# Reshaping a minibinder for a halobacterial UPF0033 domain

The binder covers a stretch of helices and loops on a UPF0033 domain-containing protein from Halobacteria. This surface includes prolines, a cysteine, a tyrosine and several basic side chains.

Target: MPRVDVRGEICPRPALIVRQALADLDTGEILIVRGDYPPAEENLRRMCTKHGIDVTATETTAEADEFELKLQVTEMASLSEA

Starting binder (88 residues): SEEERDAIAFVAILKDDDKPKALVKAHLPYQVKREAGGKKPSESLLDIHADQFLETLEKVDANDPEEAEKAYEMFQNMIDELVKEAKQ

In silico complex, binder last:
Amino acid sequence: MPRVDVRGEICPRPALIVRQALADLDTGEILIVRGDYPPAEENLRRMCTKHGIDVTATETTAEADEFELKLQVTEMASLSEA
Amino acid sequence: SEEERDAIAFVAILKDDDKPKALVKAHLPYQVKREAGGKKPSESLLDIHADQFLETLEKVDANDPEEAEKAYEMFQNMIDELVKEAKQ
Repeated sequence: MPRVDVRGEICPRPALIVRQALADLDTGEILIVRGDYPPAEENLRRMCTKHGIDVTATETTAEADEFELKLQVTEMASLSEA
Repeated sequence: SEEERDAIAFVAILKDDDKPKALVKAHLPYQVKREAGGKKPSESLLDIHADQFLETLEKVDANDPEEAEKAYEMFQNMIDELVKEAKQ
């Protein structure tokens, strides 16, 4: 499973990086995203849900601001800028 | 340039989001906290500044680099203003 690390990045770079990585994936493939900026998590969740990407948060034992998302491309995915 | 790319992406991301005011209001405390030594701006000021910014953003052409850079600069100036207010 491909992984991207967007820790240390702030808007707009987490979303830009993740959109580029998702564009390389086929239906059913999964991208793991690690970040440390809660507004980026908010943006990623809504962007992915809107565009047909299933979002699941995974538990982390790291700092409170850190997050890890499992993004799965569905048949309904619609990222136009890919 | 990276600044142009980031500004265009910034505007595009905000215009794509279904809850852009919530997204702006999520960013502001984190940016202000870093620059104001951990102090927080009031919720009412965040709300006012977020509304004002979004009214301007609605008029921005996301594909025009010059307009996108001006919007990005305006966002940064808003953060600076909120930092000043938080330090009072």

All structures and outcomes here come from computation, with nothing measured in an assay. Each trial edits the parent, meaning the best design so far. Residues belong to the binder unless marked as the target's.

## Trial 1

Would A9->P, D17->G and K19->S mature affinity?

Prediction: No, they erode it sharply, and no reliable complex emerges. In the parent, A9 rests on target P12, while loop residues D17 and K19 meet target R46. Proline may distort helix 1, and glycine cannot keep D17's salt bridge.

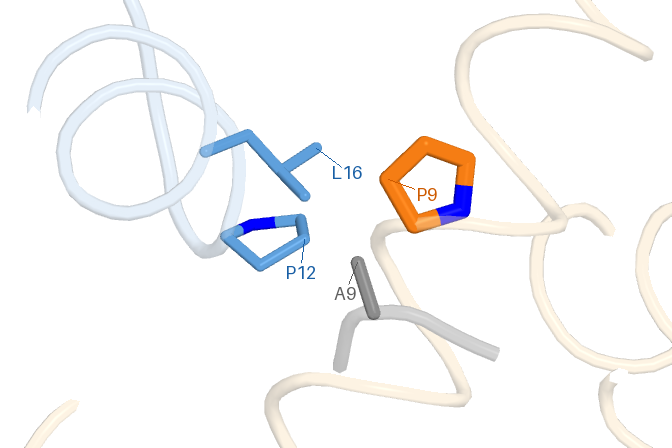
A9->P near target P12 and L16, with the old side chain gray, the new one orange and target residues blue. Dashes in these pictures mark polar contacts in a single prediction; the text goes by what most predictions agree on, which may be fewer bonds.

## Trial 2

Does a variant with I13->V, D18->T and K19->D lose or gain affinity?

Prediction: It gains, and becomes the parent. In helix 1, V13 keeps target A15 but leaves target P12. T18 trades a salt bridge with target K50 for packing, and D17 gains a hydrogen bond to target N43. D19 still lies against target R46, whose positive charge plausibly suits aspartate better than lysine.

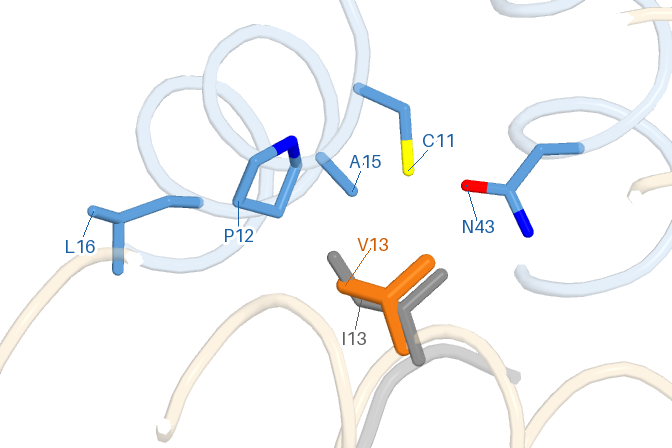
I13->V near target C11, P12 and A15.

## Trial 3

Do A9->V, F10->E and A22->G strengthen or weaken binding?

Prediction: They weaken it greatly, leaving placement uncertain. The parent's A9 and F10 cover target P12, and F10 also meets target C11. Glutamate probably suits that nonpolar patch poorly. Glycine may loosen helix 2, where A22 only grazes target E42 and R46.

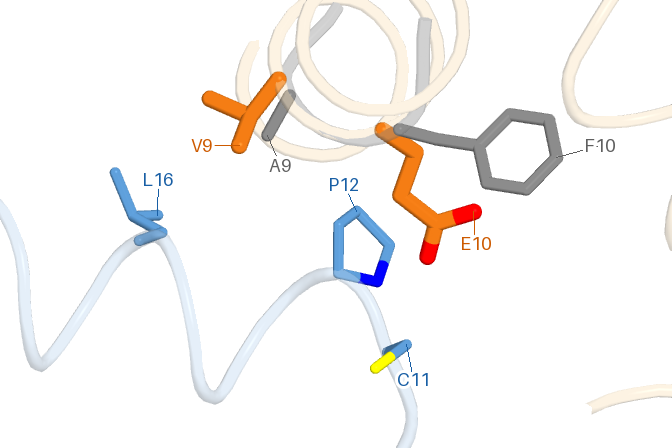
F10->E and A9->V near target C11, P12 and L16.

## Trial 4

If you tried R5->N, D6->N and D17->I, what would you anticipate?

Prediction: A steep decline, without a dependable pose. Removing R5 should ease repulsion from target R13, but D6 forms a salt bridge with that arginine. Isoleucine can replace neither D17's salt bridge to target R46 nor its hydrogen bond to target N43.

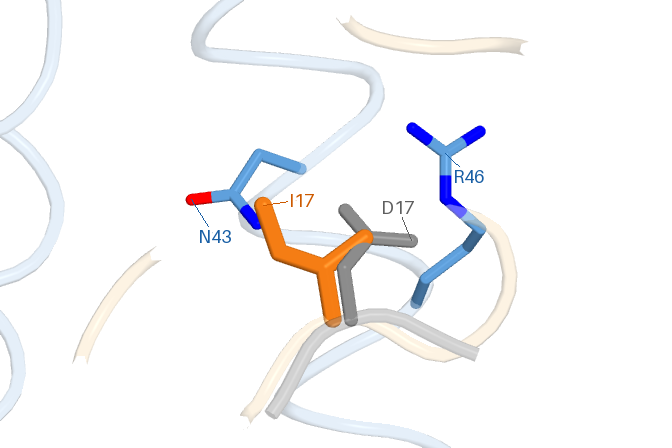
D17->I, laid onto the parent's pose, near target N43 and R46.

## Trial 5

Are F10->R, V13->I and D16->Y affinity-maturing?

Prediction: No, affinity falls heavily and the docking is unresolved. D16, ending helix 1, pairs with target R19 and K50 and hydrogen-bonds to target H51. Tyrosine lacks its charge, while arginine brings charge to F10's nonpolar site. Isoleucine, which met target A15 at the start, seems less suspect.

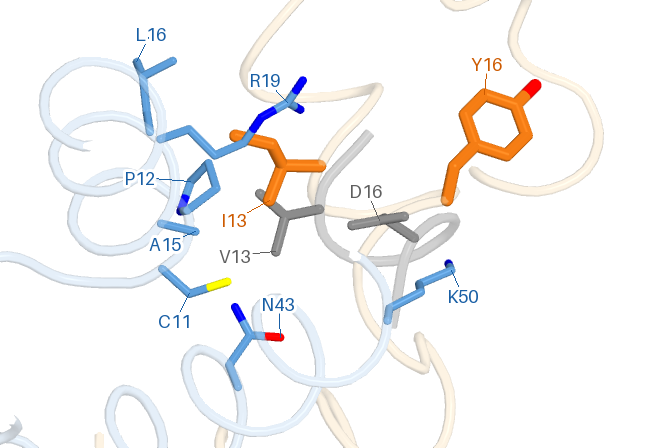
V13->I and D16->Y near target A15, R19 and K50.

## Trial 6

Is affinity lost or gained with F10->R, D19->H and L23->K?

Prediction: Much is lost, along with any trustworthy pose. The parent's F10 touches target C11 and P12, D19 target R46, and helix 2's L23 target N43. Each edit shifts the charge toward positive, probably unwelcome near the target's arginines.

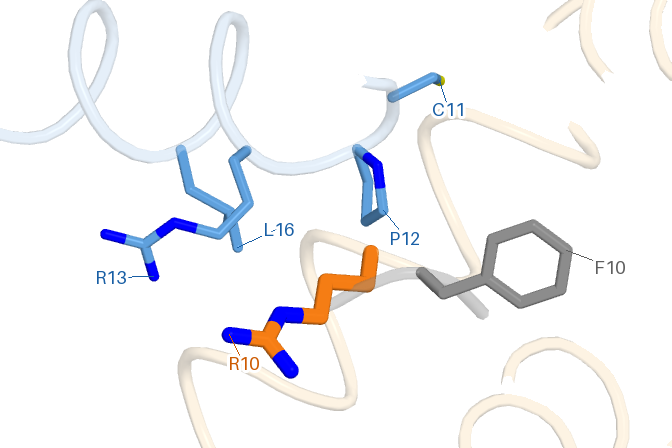
F10->R near target C11, P12 and R13.

## Trial 7

Is binding stronger or weaker with E2->Y, D16->L and D19->Y?

Prediction: Far weaker, with no settled arrangement. E2 has no lasting contact, but the aspartates face target R19, R46 and K50. Uncharged replacements likely leave that basic patch poorly matched.

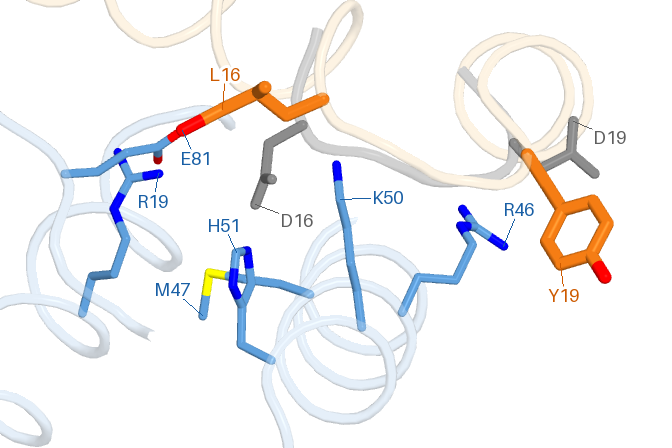
D16->L and D19->Y near target R19, R46, K50 and H51.

## Trial 8

What would you expect from E2->Q, R5->N and A12->E in helix 1?

Prediction: Essentially no change, so the parent stays. N5 ends the like-charge approach to target R13, E12 just brushes target R19, and position 2 remains free. Elsewhere, A9 reaches target L16 and L23 reaches target P39, to no net benefit. Tolerance of R5->N here suggests that the aspartate edits drove trial 4.

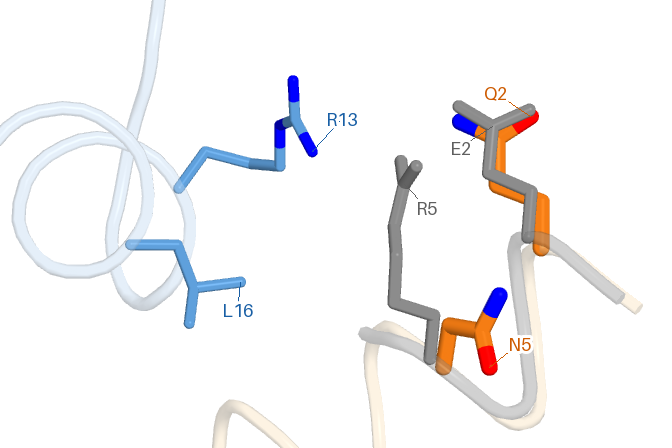
R5->N and E2->Q near target R13 and L16.

## Trial 9

Would E2->I, A12->T and L23->F mature affinity?

Prediction: No, it stays flat, and the parent is kept. Positions 2 and 12 still lack steady contacts. F23 retains leucine's contact with target N43 and adds target C11, while A9 meets target L16 and Y72 meets target P12. Extra contacts evidently need not improve a design.

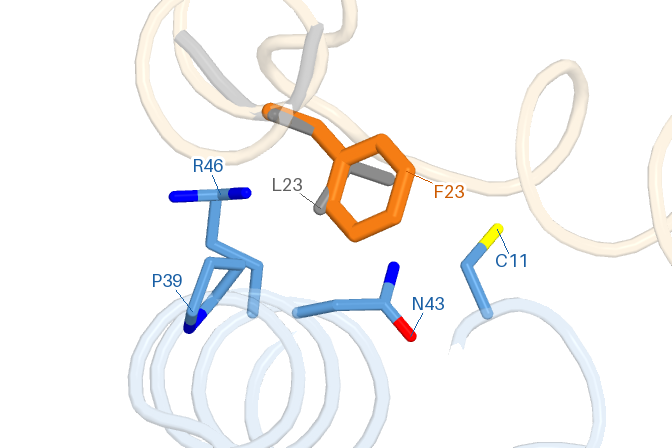
L23->F near target C11, P39 and N43.

## Trial 10

Do D16->N, L23->I and H27->F bring a loss or a gain?

Prediction: A large loss, with the binder's position in doubt. Asparagine resembles D16 in shape but cannot form its salt bridges. Phenylalanine cannot make H27's hydrogen bond to target Y37, and branched isoleucine may fit helix 2 less well beside target N43.

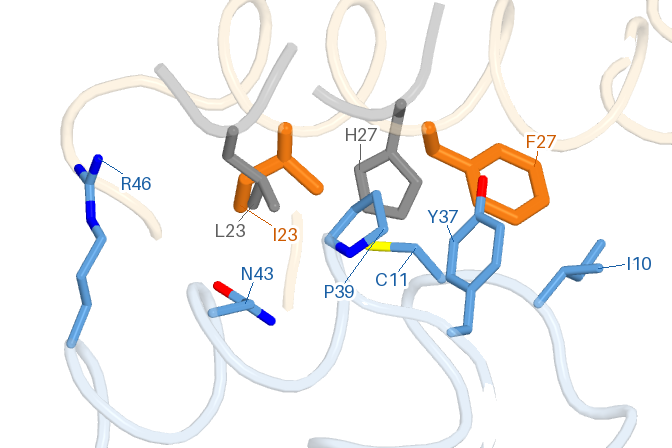
H27->F and L23->I near target C11, Y37, P39 and N43.

## Trial 11

Will E2->Y, D16->W and A26->W strengthen or weaken binding?

Prediction: They weaken it severely, and no credible complex forms. E2 is peripheral, but D16's polar network is forfeited again. In helix 2, A26 sits against target P39, where tryptophan may not fit.

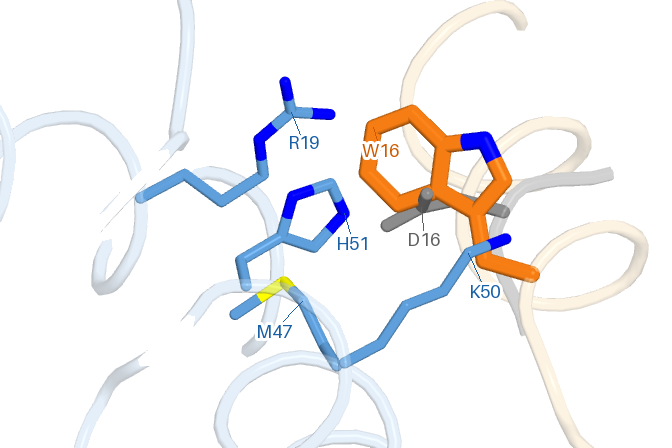
D16->W near target R19, K50 and H51.

## Trial 12

What do you anticipate from K15->S, T18->E and R34->E?

Prediction: A major decline, with no reliable docking. K15 has no steady contact, T18 leans on target K50, and R34 only skims target I10. Glutamate beside a lysine looks reasonable, so these contacts do not explain the result.

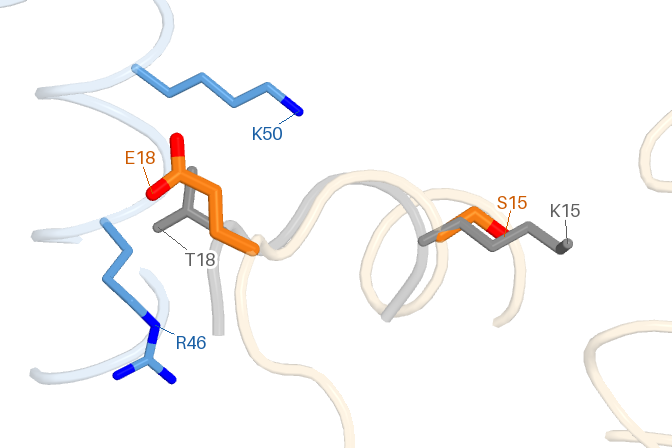
T18->E and K15->S near target R46 and K50.

## Trial 13

Would E2->K, T18->S and A26->M count as affinity-maturing?

Prediction: No, affinity erodes badly and the pose is unclear. Position 2 lies outside the parent's interface. Serine lacks a methyl group that may help T18 against target K50, and methionine could crowd target P39, echoing trial 11.

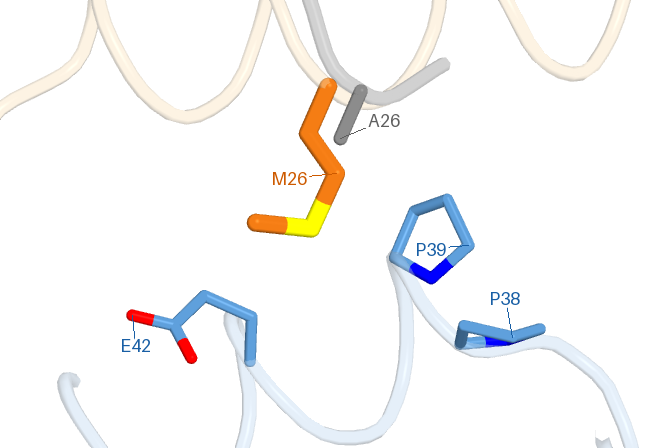
A26->M near target P38, P39 and E42.

## Trial 14

Does helix 2 with H27->Q, Y30->W and Q31->H lose or gain affinity?

Prediction: It gains, giving a new parent. Q27 keeps target C11 and P39 but releases target Y37. W30 gives up target P38 and a hydrogen bond to target D65, retains target Y37 and P39, and adds target I10. H31 preserves the hydrogen bond to target Y37 and now nestles against it and target I10. Broader ring contact with this nonpolar patch may explain the gain, although A9 also reaches target L16, and L23 target P39.

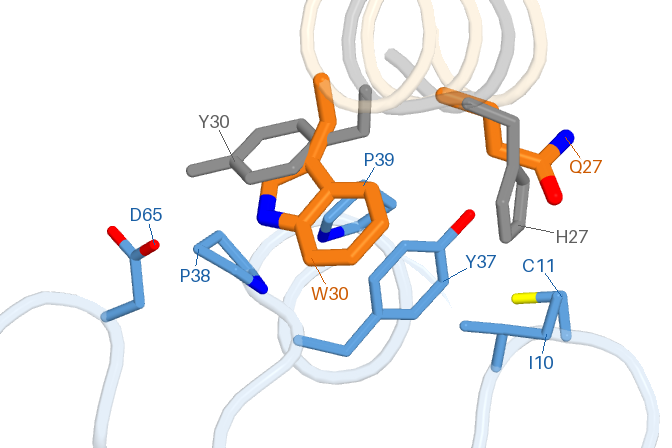
Y30->W and H27->Q near target I10, C11, Y37 and P39.

## Trial 15

Do D6->T, L23->N and E81->T make binding stronger or weaker?

Prediction: Stronger, and all are carried forward. T6 exchanges the salt bridge to target R13 for contact with target P12. N23 gives up leucine's packing on target P39 and N43, only grazing target N43 and R46. Position 81, in helix 4, remains out of contact. V13 now meets target C11, so helix 1 may be seated more closely.

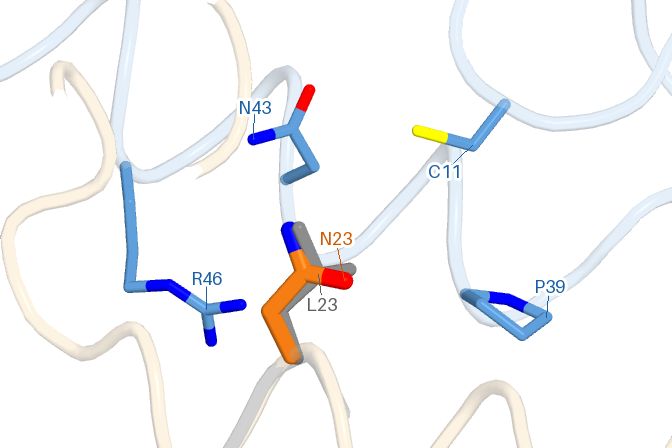
L23->N near target P39, N43 and R46.

## Trial 16

If you tried A9->H, F10->L and N23->F, what would follow?

Prediction: A sharp decline, with no convincing pose. Histidine may crowd A9's place against target P12 and L16, and leucine lacks F10's flat ring for target C11 and P12. F23, replacing a lightly engaged asparagine, is less suspect because an earlier parent tolerated it.

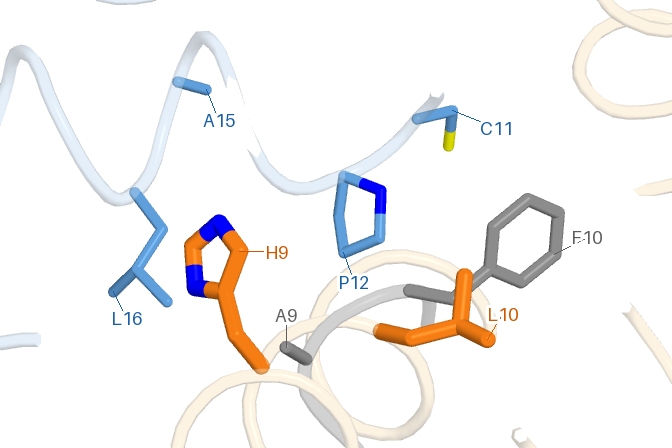
A9->H and F10->L near target C11, P12 and L16.

## Trial 17

Would T6->D, W30->Y and Y72->W mature affinity?

Prediction: No, they erode it greatly, though a complex still forms. D6 regains target R13 but leaves target P12. Y30 keeps target Y37 and swaps target I10 and P39 for P38. W72, in helix 4, only brushes target C11. A9 loses target L16 and V13 loses target C11, suggesting that nonpolar coverage matters more than the restored salt bridge.

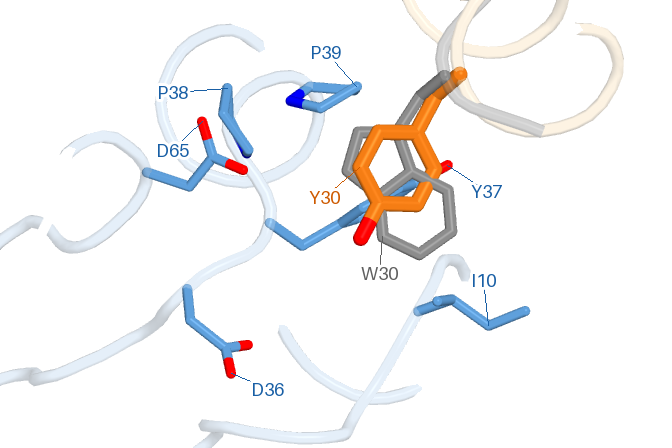
W30->Y near target I10, Y37, P38 and P39.

## What this target wants

The best design comes from trial 15 and combines the edits of trials 2, 14 and 15. It has a confidently modelled interface and is predicted to bind far better than the start.

Final binder: SEEERTAIAFVAVLKDDTDPKANVKAQLPWHVKREAGGKKPSESLLDIHADQFLETLEKVDANDPEEAEKAYEMFQNMIDTLVKEAKQ

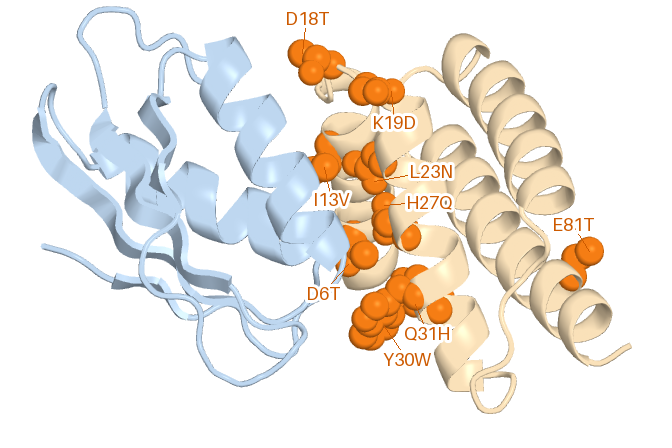
The final complex, with the target pale blue, the binder pale orange and side chains changed from the start as orange spheres.

Because edits came in groups, individual roles are inferred. Around target C11, P12, A15 and L16, the predictions favor compact, uncharged T6, A9 and V13 beside aromatic F10.

At the basic patch, they favor acidic side chains: D16 for target R19, K50 and H51, and D17 and D19 for target R46, with T18 against target K50.

On helix 2, they favor small A26 against target P39, rings at 30 and 31 over target I10 and Y37, and polar Q27, which joins H31 in hydrogen-bonding to target Y37 in the final model.

They disfavor designs that remove the charge at 16 or 17, replace F10, enlarge A9 or A26, or add positive charge facing the target's arginines.